# A nanobody against a Trichoplax ADF-H domain protein

The starting design is a nanobody that sits against a helix of its target, an ADF-H domain-containing protein from Trichoplax, and reaches the neighbouring loops and strands. All structures and binding effects described here are predicted by computation, and none is measured in a laboratory.

Target: MTSGVTLGENVLSTYDDCQLRHKYKFILFKLNDNKTQIVVEDAVTEGSYEDLLARLPEDDGRFAVYDFQYFTADGGERNKLVLIAWVPDTAKIKVKMVYASSKENLKKELNGIHLHVQATDKDELDKDDILSKLSAGGSK

Starting design: QVQLVESGGGLVQPGGRLRLSCAASGFTFARSDLQWYRQSPGTERELVAAIMAVNGKTDYGDSVKGRFTISRDNAKTTVYLEMNSLKPEDTATYYCSAIVGINAYWGRGTQVTVSS

Here is the predicted structure of the unmutated complex.
């Protein structure tokens, strides 16, 4: 039984700015140094999905929220939030265990996520695959 | 369904040896990191030993370094903990753990008691 970590004090307010006010294109979250809290690493107002992927470390974990824009078949513009749990195979065991135990708490606290993606390598974060999953439920 | 079943615990005298086994099923064992944790009453669970799937590297808690050895047998889907030079402070419930994807799974534990 591994105890999860708490959310840092600005995590929910930063997420609300993204979800409710569309203030950020993406948010990066990480564990603080002593691995007791999830904290905001960065909240980016303008950036691409590729910019997010370039920020994911090769040997450490991250959580991220990205605001995907797509168009429905009838021409409607949609924005859907995706939560990414990045835990690469090369991360240390202690890091993997803490991210594993923290994932469910973060998912519960972040309302309005349309898709949850878990990845141990960047091939699992293909942009077109994610966009396909976001549009599949809305055949329009 | 992921299952982890520990065995090999028991009562042993100081300086003795034990070998713990953890039989695993329900997941791709060879691609999963394996760990041993332990917990004494009133304390938090602590990492004892780990073996990574990606590179086979091992890691050990400071208090057991040089005395304990983790190993894995992918053909038997079993992870082991060889425990030598046991001390009373090694008394604890020992838990097998596996990381499958980004999820962690735990066994029910096996008791190790080191006392004269």
């Amino acid at each position: 039984m591994t105890s999860g970590v708490t959310l840092g004090e600005n995590v929910l307010s930063t997420y609300d700015d993204c979800q409710l006010r569309h203030k950020y294109k993406f948010i990066l979250f990480k564990l603080n140094d002593n691995k007791t809290q999830i904290v905001v690493e960065d909240a980016v107002t303008e950036g691409s999905y590729e910019d997010l992927l370039a920020r994911l470390p090769e040997d450490d974990g991250r959580f991220a929220v990205y605001d995907f824009q797509y168009f429905t078949a009838d021409g409607g513009e949609r924005n859907k939030l995706v939560l990414i749990a990045w835990v690469p195979d090369t991360a240390k065991i202690k890091v993997k265990m803490v991210y594993a135990s923290s994932k469910e708490n973060l998912k519960k606290e972040l309302n309005g996520i349309h898709l949850h993606v878990q990845a141990t390598d960047k091939d699992e974060l293909d942009k077109d695959d994610i966009l396909s999953k976001l549009s599949a439920g809305g055949s329009k | 369904q992921v299952q982890l079943v520990e065995s090999g615990g028991g009562l042993v005298q100081p300086g003795g040896r034990l070998r713990l086994s953890c039989a695993a099923s329900g997941f791709t064992f060879a691609r999963s990191d394996l760990q041993w944790y332990r917990q004494s009453p009133g304390t938090e669970r602590e990492l004892v030993a780990a073996i990574m799937a990606v590179n086979g590297k091992t890691d050990y808690g400071d208090s057991v370094k040089g005395r304990f050895t983790i190993s894995r047998d992918n053909a038997k889907t079993t992870v082991y903990l060889e425990m030598n030079s046991l001390k009373p402070e090694d008394t604890a419930t020992y838990y097998c753990s596996a990381i499958v994807g980004i999820n962690a799974y735990w066994g029910r534990g096996t008791q190790v008691t080191v006392s004269s």

Residues are numbered sequentially along each chain, without an antibody numbering scheme.

On the target's helix, Ile93 is surrounded by the binder's Asp33, Gln35, Ala50, Met52 and Ile99, and Met97 by the binder's Tyr37, Ile99, Ala104 and Trp106. Asp33 also forms a salt bridge with target Lys96. CDR2 lies against the target loop bearing Asp89 and Thr90, while Ile102 in CDR3 touches target Val87, Lys103 and Gln118.

## G101K

Is G101K expected to increase the binder's affinity for the target? No, little change is expected. Gly101 in CDR3 only grazes target Thr120, whereas lysine reaches target Glu124 and forms a salt bridge. The new pairing brings no clear gain here, so the starting design stays.

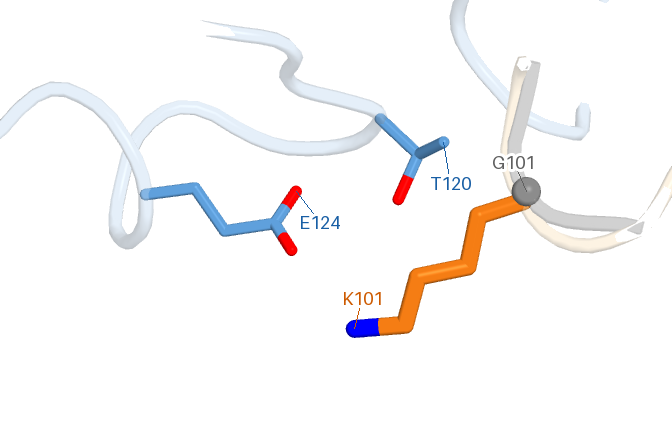
G101K near target Thr120 and Glu124, with the old side chain gray, the new one orange and target residues blue. In every panel, a dashed line is a polar contact in that particular model; the text goes by what most predictions agree on, which may be fewer bonds.

## A53F

Does A53F weaken the interaction? No, it is predicted to tighten. Ala53 in CDR2 has no lasting contact with the target, but phenylalanine rests against target Asp89. The larger ring probably covers loop surface that a methyl group cannot reach. This mutant becomes the best design so far.

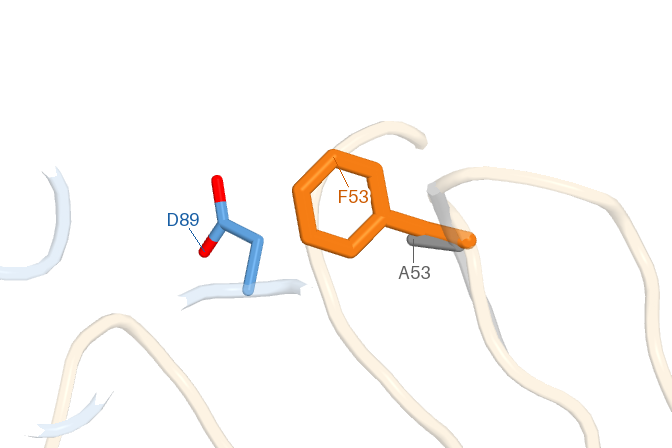
A53F beside target Asp89.

## V54I

Is binding preserved in the V54I mutant? Yes, predicted binding is essentially preserved. Valine and isoleucine at this CDR2 position both lean on target Asp89, and the extra carbon finds no new partner. Val54 stays.

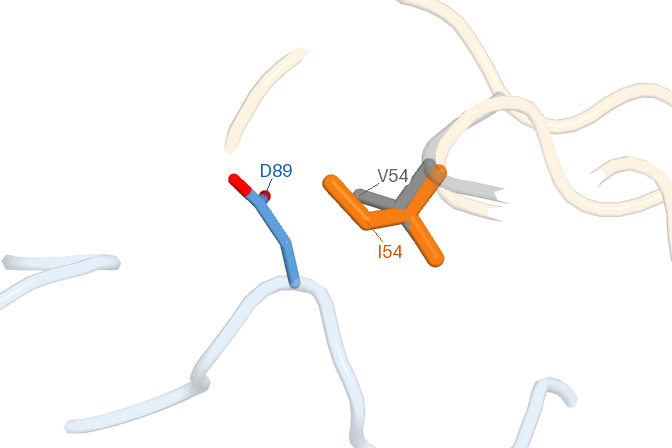
V54I beside target Asp89.

## N103D

Can the N103D mutant out-bind the best design so far? No, the prediction is a tie. The hydrogen bond from Asn103 in CDR3 to target Lys103 becomes a salt bridge. Meanwhile binder Met52 loses target Thr90 and binder Ile99 loses target Ile93, which may offset any benefit. Asn103 is kept.

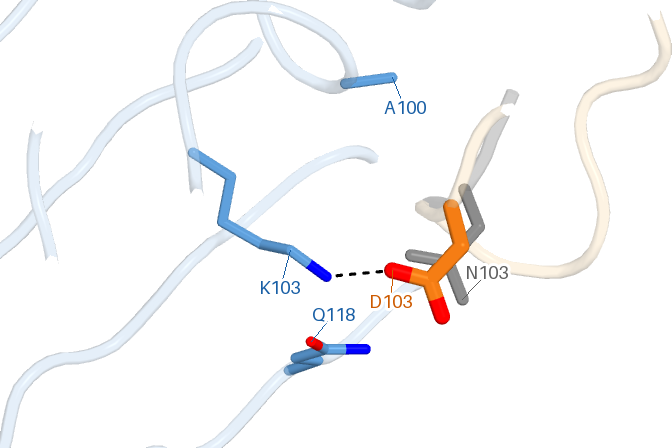
N103D with target Ala100, Lys103 and Gln118.

## S97D

Is S97D expected to raise affinity? No, a large decrease is expected. Ser97, at the base of CDR3, brushes target Met97, and aspartate makes no steady contact. Binder Arg31 gains a salt bridge to target Asp89, but the binder's Met52, Ile99 and Ala104 lose hold of target Thr90, Ile93 and Met97, respectively. A charge beside this hydrophobic patch probably disturbs the fit, and the substitution is dropped.

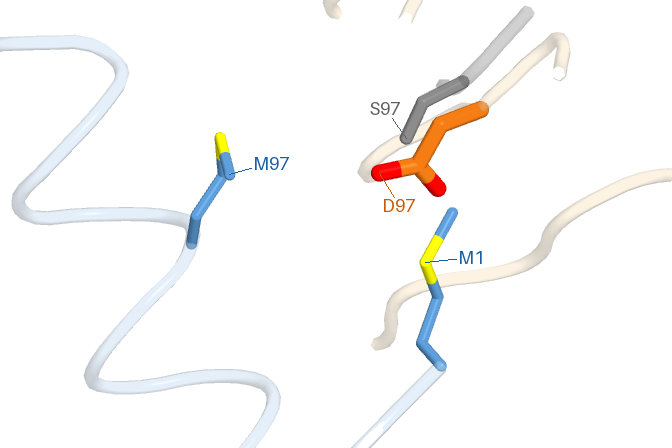
S97D with target Met1 and Met97.

## A50N

Does A50N weaken the interaction? No, the modelled interaction is essentially unaffected. Asparagine at this CDR2 position sits against target Ile93 as alanine does. There seems to be room for the amide, but it gains no hydrogen bond to the target. Ala50 remains.

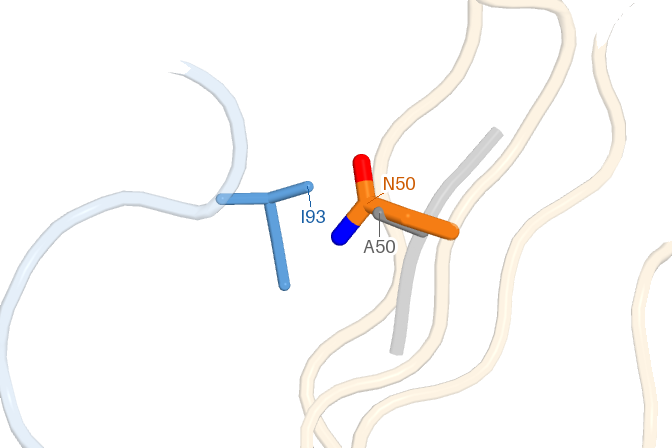
A50N beside target Ile93.

## G101K on the A53F design

Is binding preserved when G101K joins A53F? It is predicted to be preserved and improved. Where glycine skims target Thr120, lysine lies along target Gln118 and Thr120 and pairs with Glu124. Binder Ile102 also gains target Ala85, Ala100 and Ala119, although binder Met52 loses Thr90.

The salt bridge also forms in the earlier mutant that tied, so the added packing may be what matters. The contacts do not show why the two backgrounds differ. G101K is carried forward.

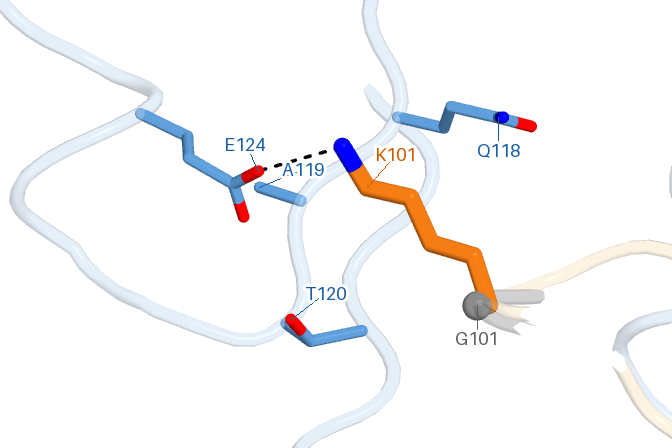
G101K with target Gln118, Ala119, Thr120 and Glu124.

## N103D on the A53F and G101K design

Can N103D now out-bind the best design so far? No, it ties again in the prediction. A salt bridge to target Lys103 once more replaces the hydrogen bond, while binder Ile102 gives up target Ala85, Ala100 and Ala119. The charge pair may come at the cost of nearby packing. Asn103 stays.

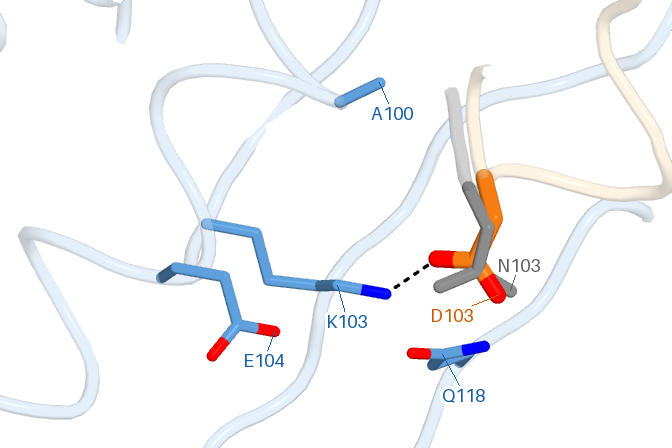
N103D with target Ala100, Lys103, Glu104 and Gln118.

## M52R

Is M52R expected to increase affinity? Yes, an increase is expected. Arginine keeps this CDR2 position's contact with target Ile93 and adds hydrogen bonds to the backbone of target Asp89 and Ala91. Binder Ile102 gains target Trp86 and loses Thr120, and binder Lys101 stops packing against target Gln118. Gripping the loop backbone plausibly outweighs the repulsion from nearby target Lys96. This mutant is the new best design so far.

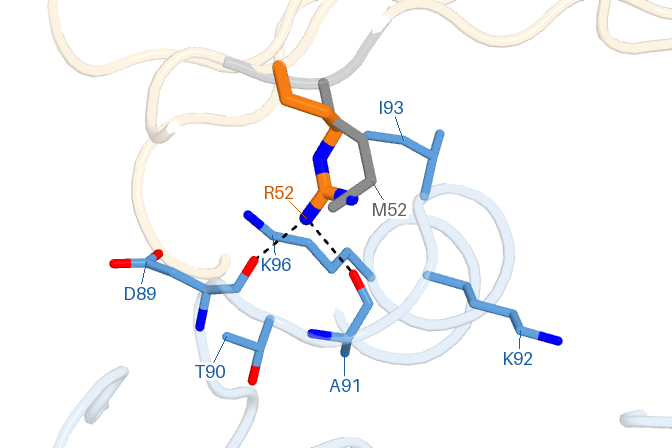
M52R with target Asp89, Thr90, Ala91, Lys92, Ile93 and Lys96.

## I102P

Does I102P weaken the interaction? Yes, it is predicted to weaken greatly. Ile102 in CDR3 nestles between the target's strands (Ala85, Trp86, Val87, Gln118, Ala119) and helix (Ala100, Lys103), and its backbone hydrogen-bonds to Lys103 and Gln118. The mutant cannot be placed reliably on the target, so its contacts are unknown. Proline lacks a backbone NH and restricts loop shape, either of which could spoil the fit. Ile102 is retained.

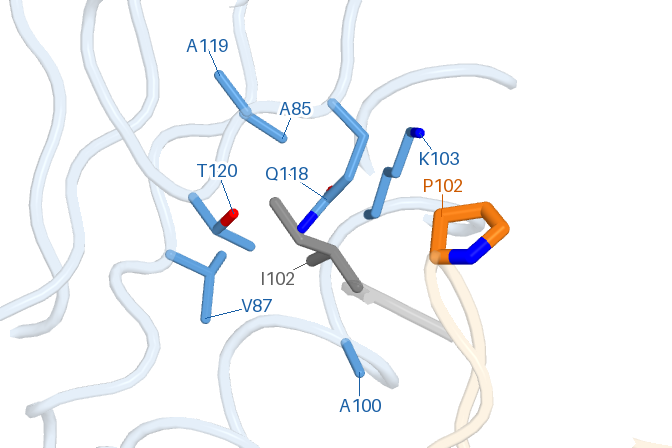
I102P with target Ala85, Val87, Ala100, Lys103, Gln118, Ala119 and Thr120.

## A104S

Is binding preserved in the A104S mutant? No, predicted binding is reduced. Both residues at this CDR3 position touch target Met97, so the contacts alone do not explain the drop. A hydroxyl may be costly to bury against methionine without a hydrogen-bond partner. Ala104 stays.

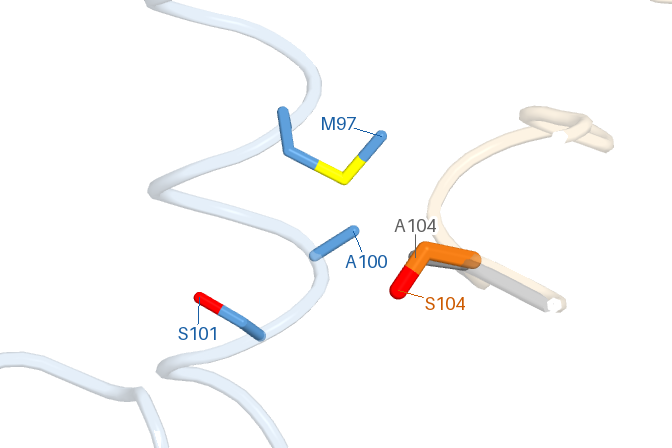
A104S with target Met97, Ala100 and Ser101.

## I99W

Can the I99W mutant out-bind the best design so far? No, it is predicted to fall far short. Ile99 in CDR3 fits against Lys96 and Met97 on the target's helix, and with tryptophan no dependable bound arrangement emerges. The indole is probably too bulky for this central position. The substitution is discarded.

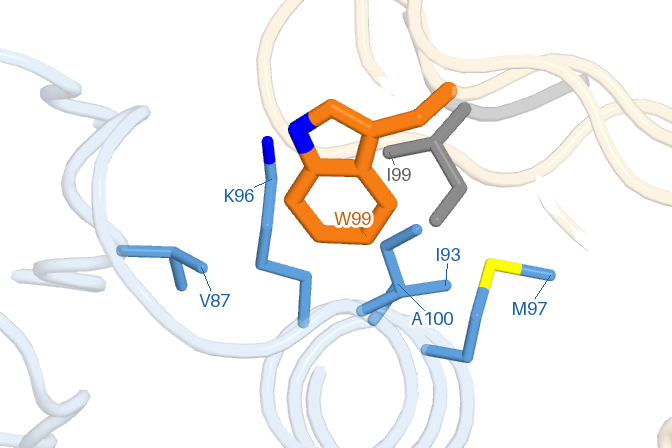
I99W with target Val87, Ile93, Lys96, Met97 and Ala100.

## R52Y

Is R52Y expected to increase affinity? No, it is expected to stay about level. Tyrosine gives up arginine's hydrogen bonds to the target loop but removes the like charge near target Lys96. It lies against target Lys92 and Ile93 and hydrogen-bonds to the Ile93 backbone.

Binder Leu47 gains target Ile93, while binder Ile102 loses target Trp86 and binder Asn103 loses its bond to target Gln118. The trades appear to balance, and Arg52 is kept.

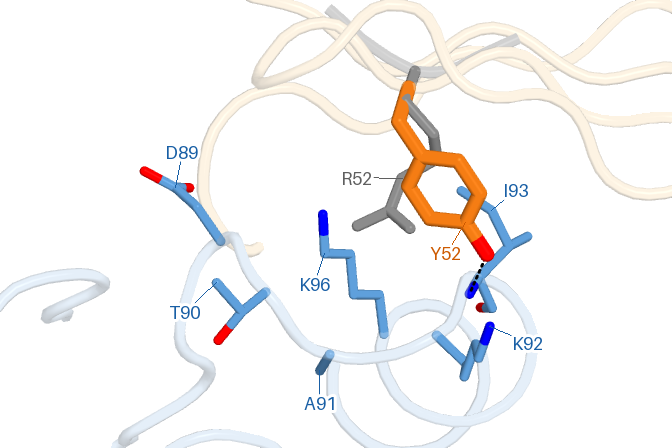
R52Y with target Asp89, Thr90, Ala91, Lys92, Ile93 and Lys96.

## F53Y

Does F53Y weaken the interaction? No, the computed interaction is much the same. The ring still rests on target Asp89, and the hydroxyl adds a hydrogen bond to it. That bond may merely replace one made with water. Phe53 remains.

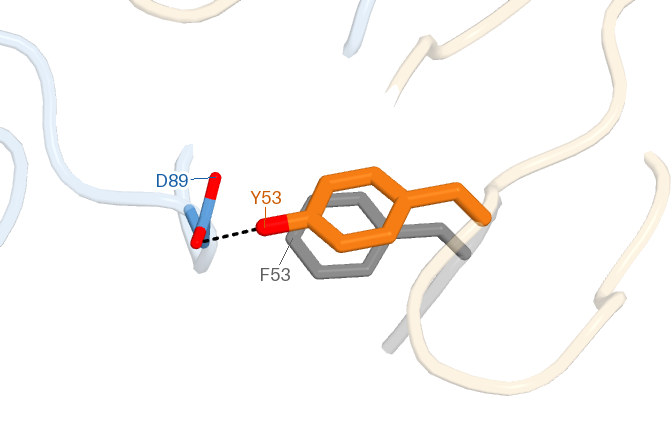
F53Y beside target Asp89.

## N103W

Is binding preserved in the N103W mutant? No, predicted binding is sharply reduced. Binder Asn103 hydrogen-bonds to target Lys103 and Gln118. Tryptophan presses against both but bonds only to Gln118. Binder Ile102 also loses target Ala85 and Trp86, and binder Leu47 loses target Lys94, suggesting that the bulky ring shifts the binder. Asn103 stays.

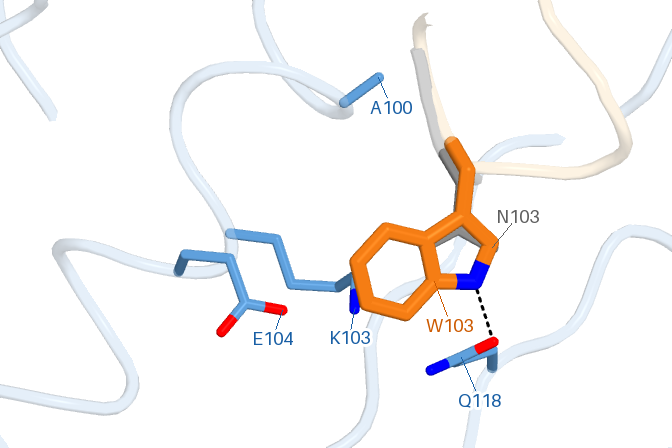
N103W with target Ala100, Lys103, Glu104 and Gln118.

## F53N

Can the F53N mutant out-bind the best design so far? No, it falls short in the prediction. Asparagine loses the ring's steady contact with target Asp89, and binder Lys101 regaining its packing on target Gln118 does not compensate. Alanine also misses Asp89 while tyrosine reaches it, so an aromatic ring seems to be the useful feature. Phe53 is retained.

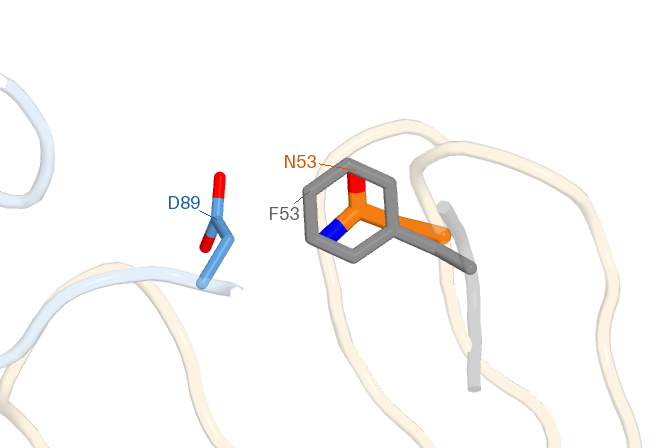
F53N beside target Asp89.

## K101D

Is K101D expected to raise affinity? No, a steep fall is expected. Binder Lys101 pairs with target Glu124 and hydrogen-bonds to the backbone of target Gln118. Aspartate does neither and only grazes Gln118, to which binder Asn103 also loses its bond. The short, negative side chain is probably repelled by Glu124 as well. Lys101 stays.

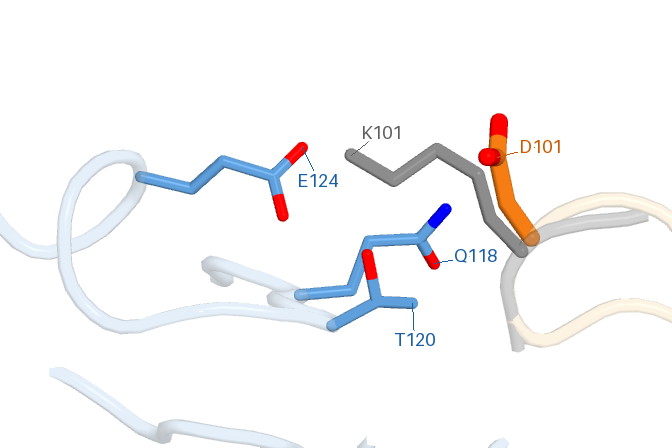
K101D with target Gln118, Thr120 and Glu124.

## What this target wants from a binder

The best design overall carries M52R, A53F and G101K. It is predicted to bind far better than the starting design, with a confidently modelled interface.

Final design: QVQLVESGGGLVQPGGRLRLSCAASGFTFARSDLQWYRQSPGTERELVAAIRFVNGKTDYGDSVKGRFTISRDNAKTTVYLEMNSLKPEDTATYYCSAIVKINAYWGRGTQVTVSS

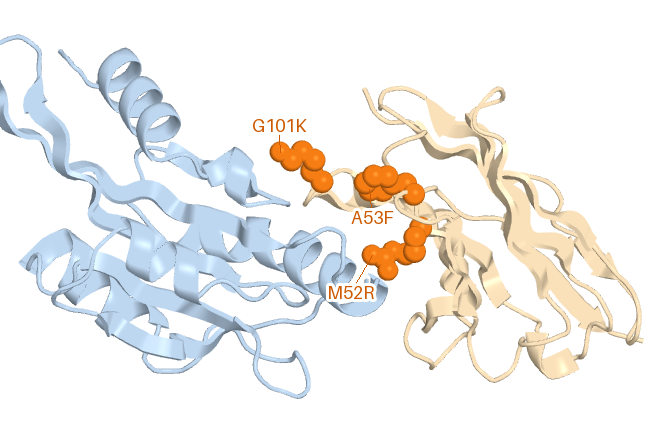
The final complex, with the target pale blue, the binder pale orange and side chains that differ from the start as orange spheres.

The predictions favor a close fit around target Ile93 and Met97, with binder Asp33 paired to target Lys96. In CDR3, they favor isoleucine at 99, alanine at 104 and Ile102 lodged between the target's helix and strands. Beside these, they favor lysine at binder position 101 to reach target Glu124, and asparagine or aspartate at 103 to meet target Lys103.

In CDR2, they favor arginine or tyrosine at 52, each combining contact with target Ile93 and hydrogen bonding to the target's backbone, and an aromatic ring at 53 against target Asp89. Binder positions 50 and 54 tolerate the modest changes tried.

The predictions argue against aspartate at binder positions 97 and 101, tryptophan at 99 and 103, proline at 102, serine at 104 and a short side chain at 53. An added salt bridge or hydrogen bond does not by itself ensure better predicted binding, so the packing around it needs checking too.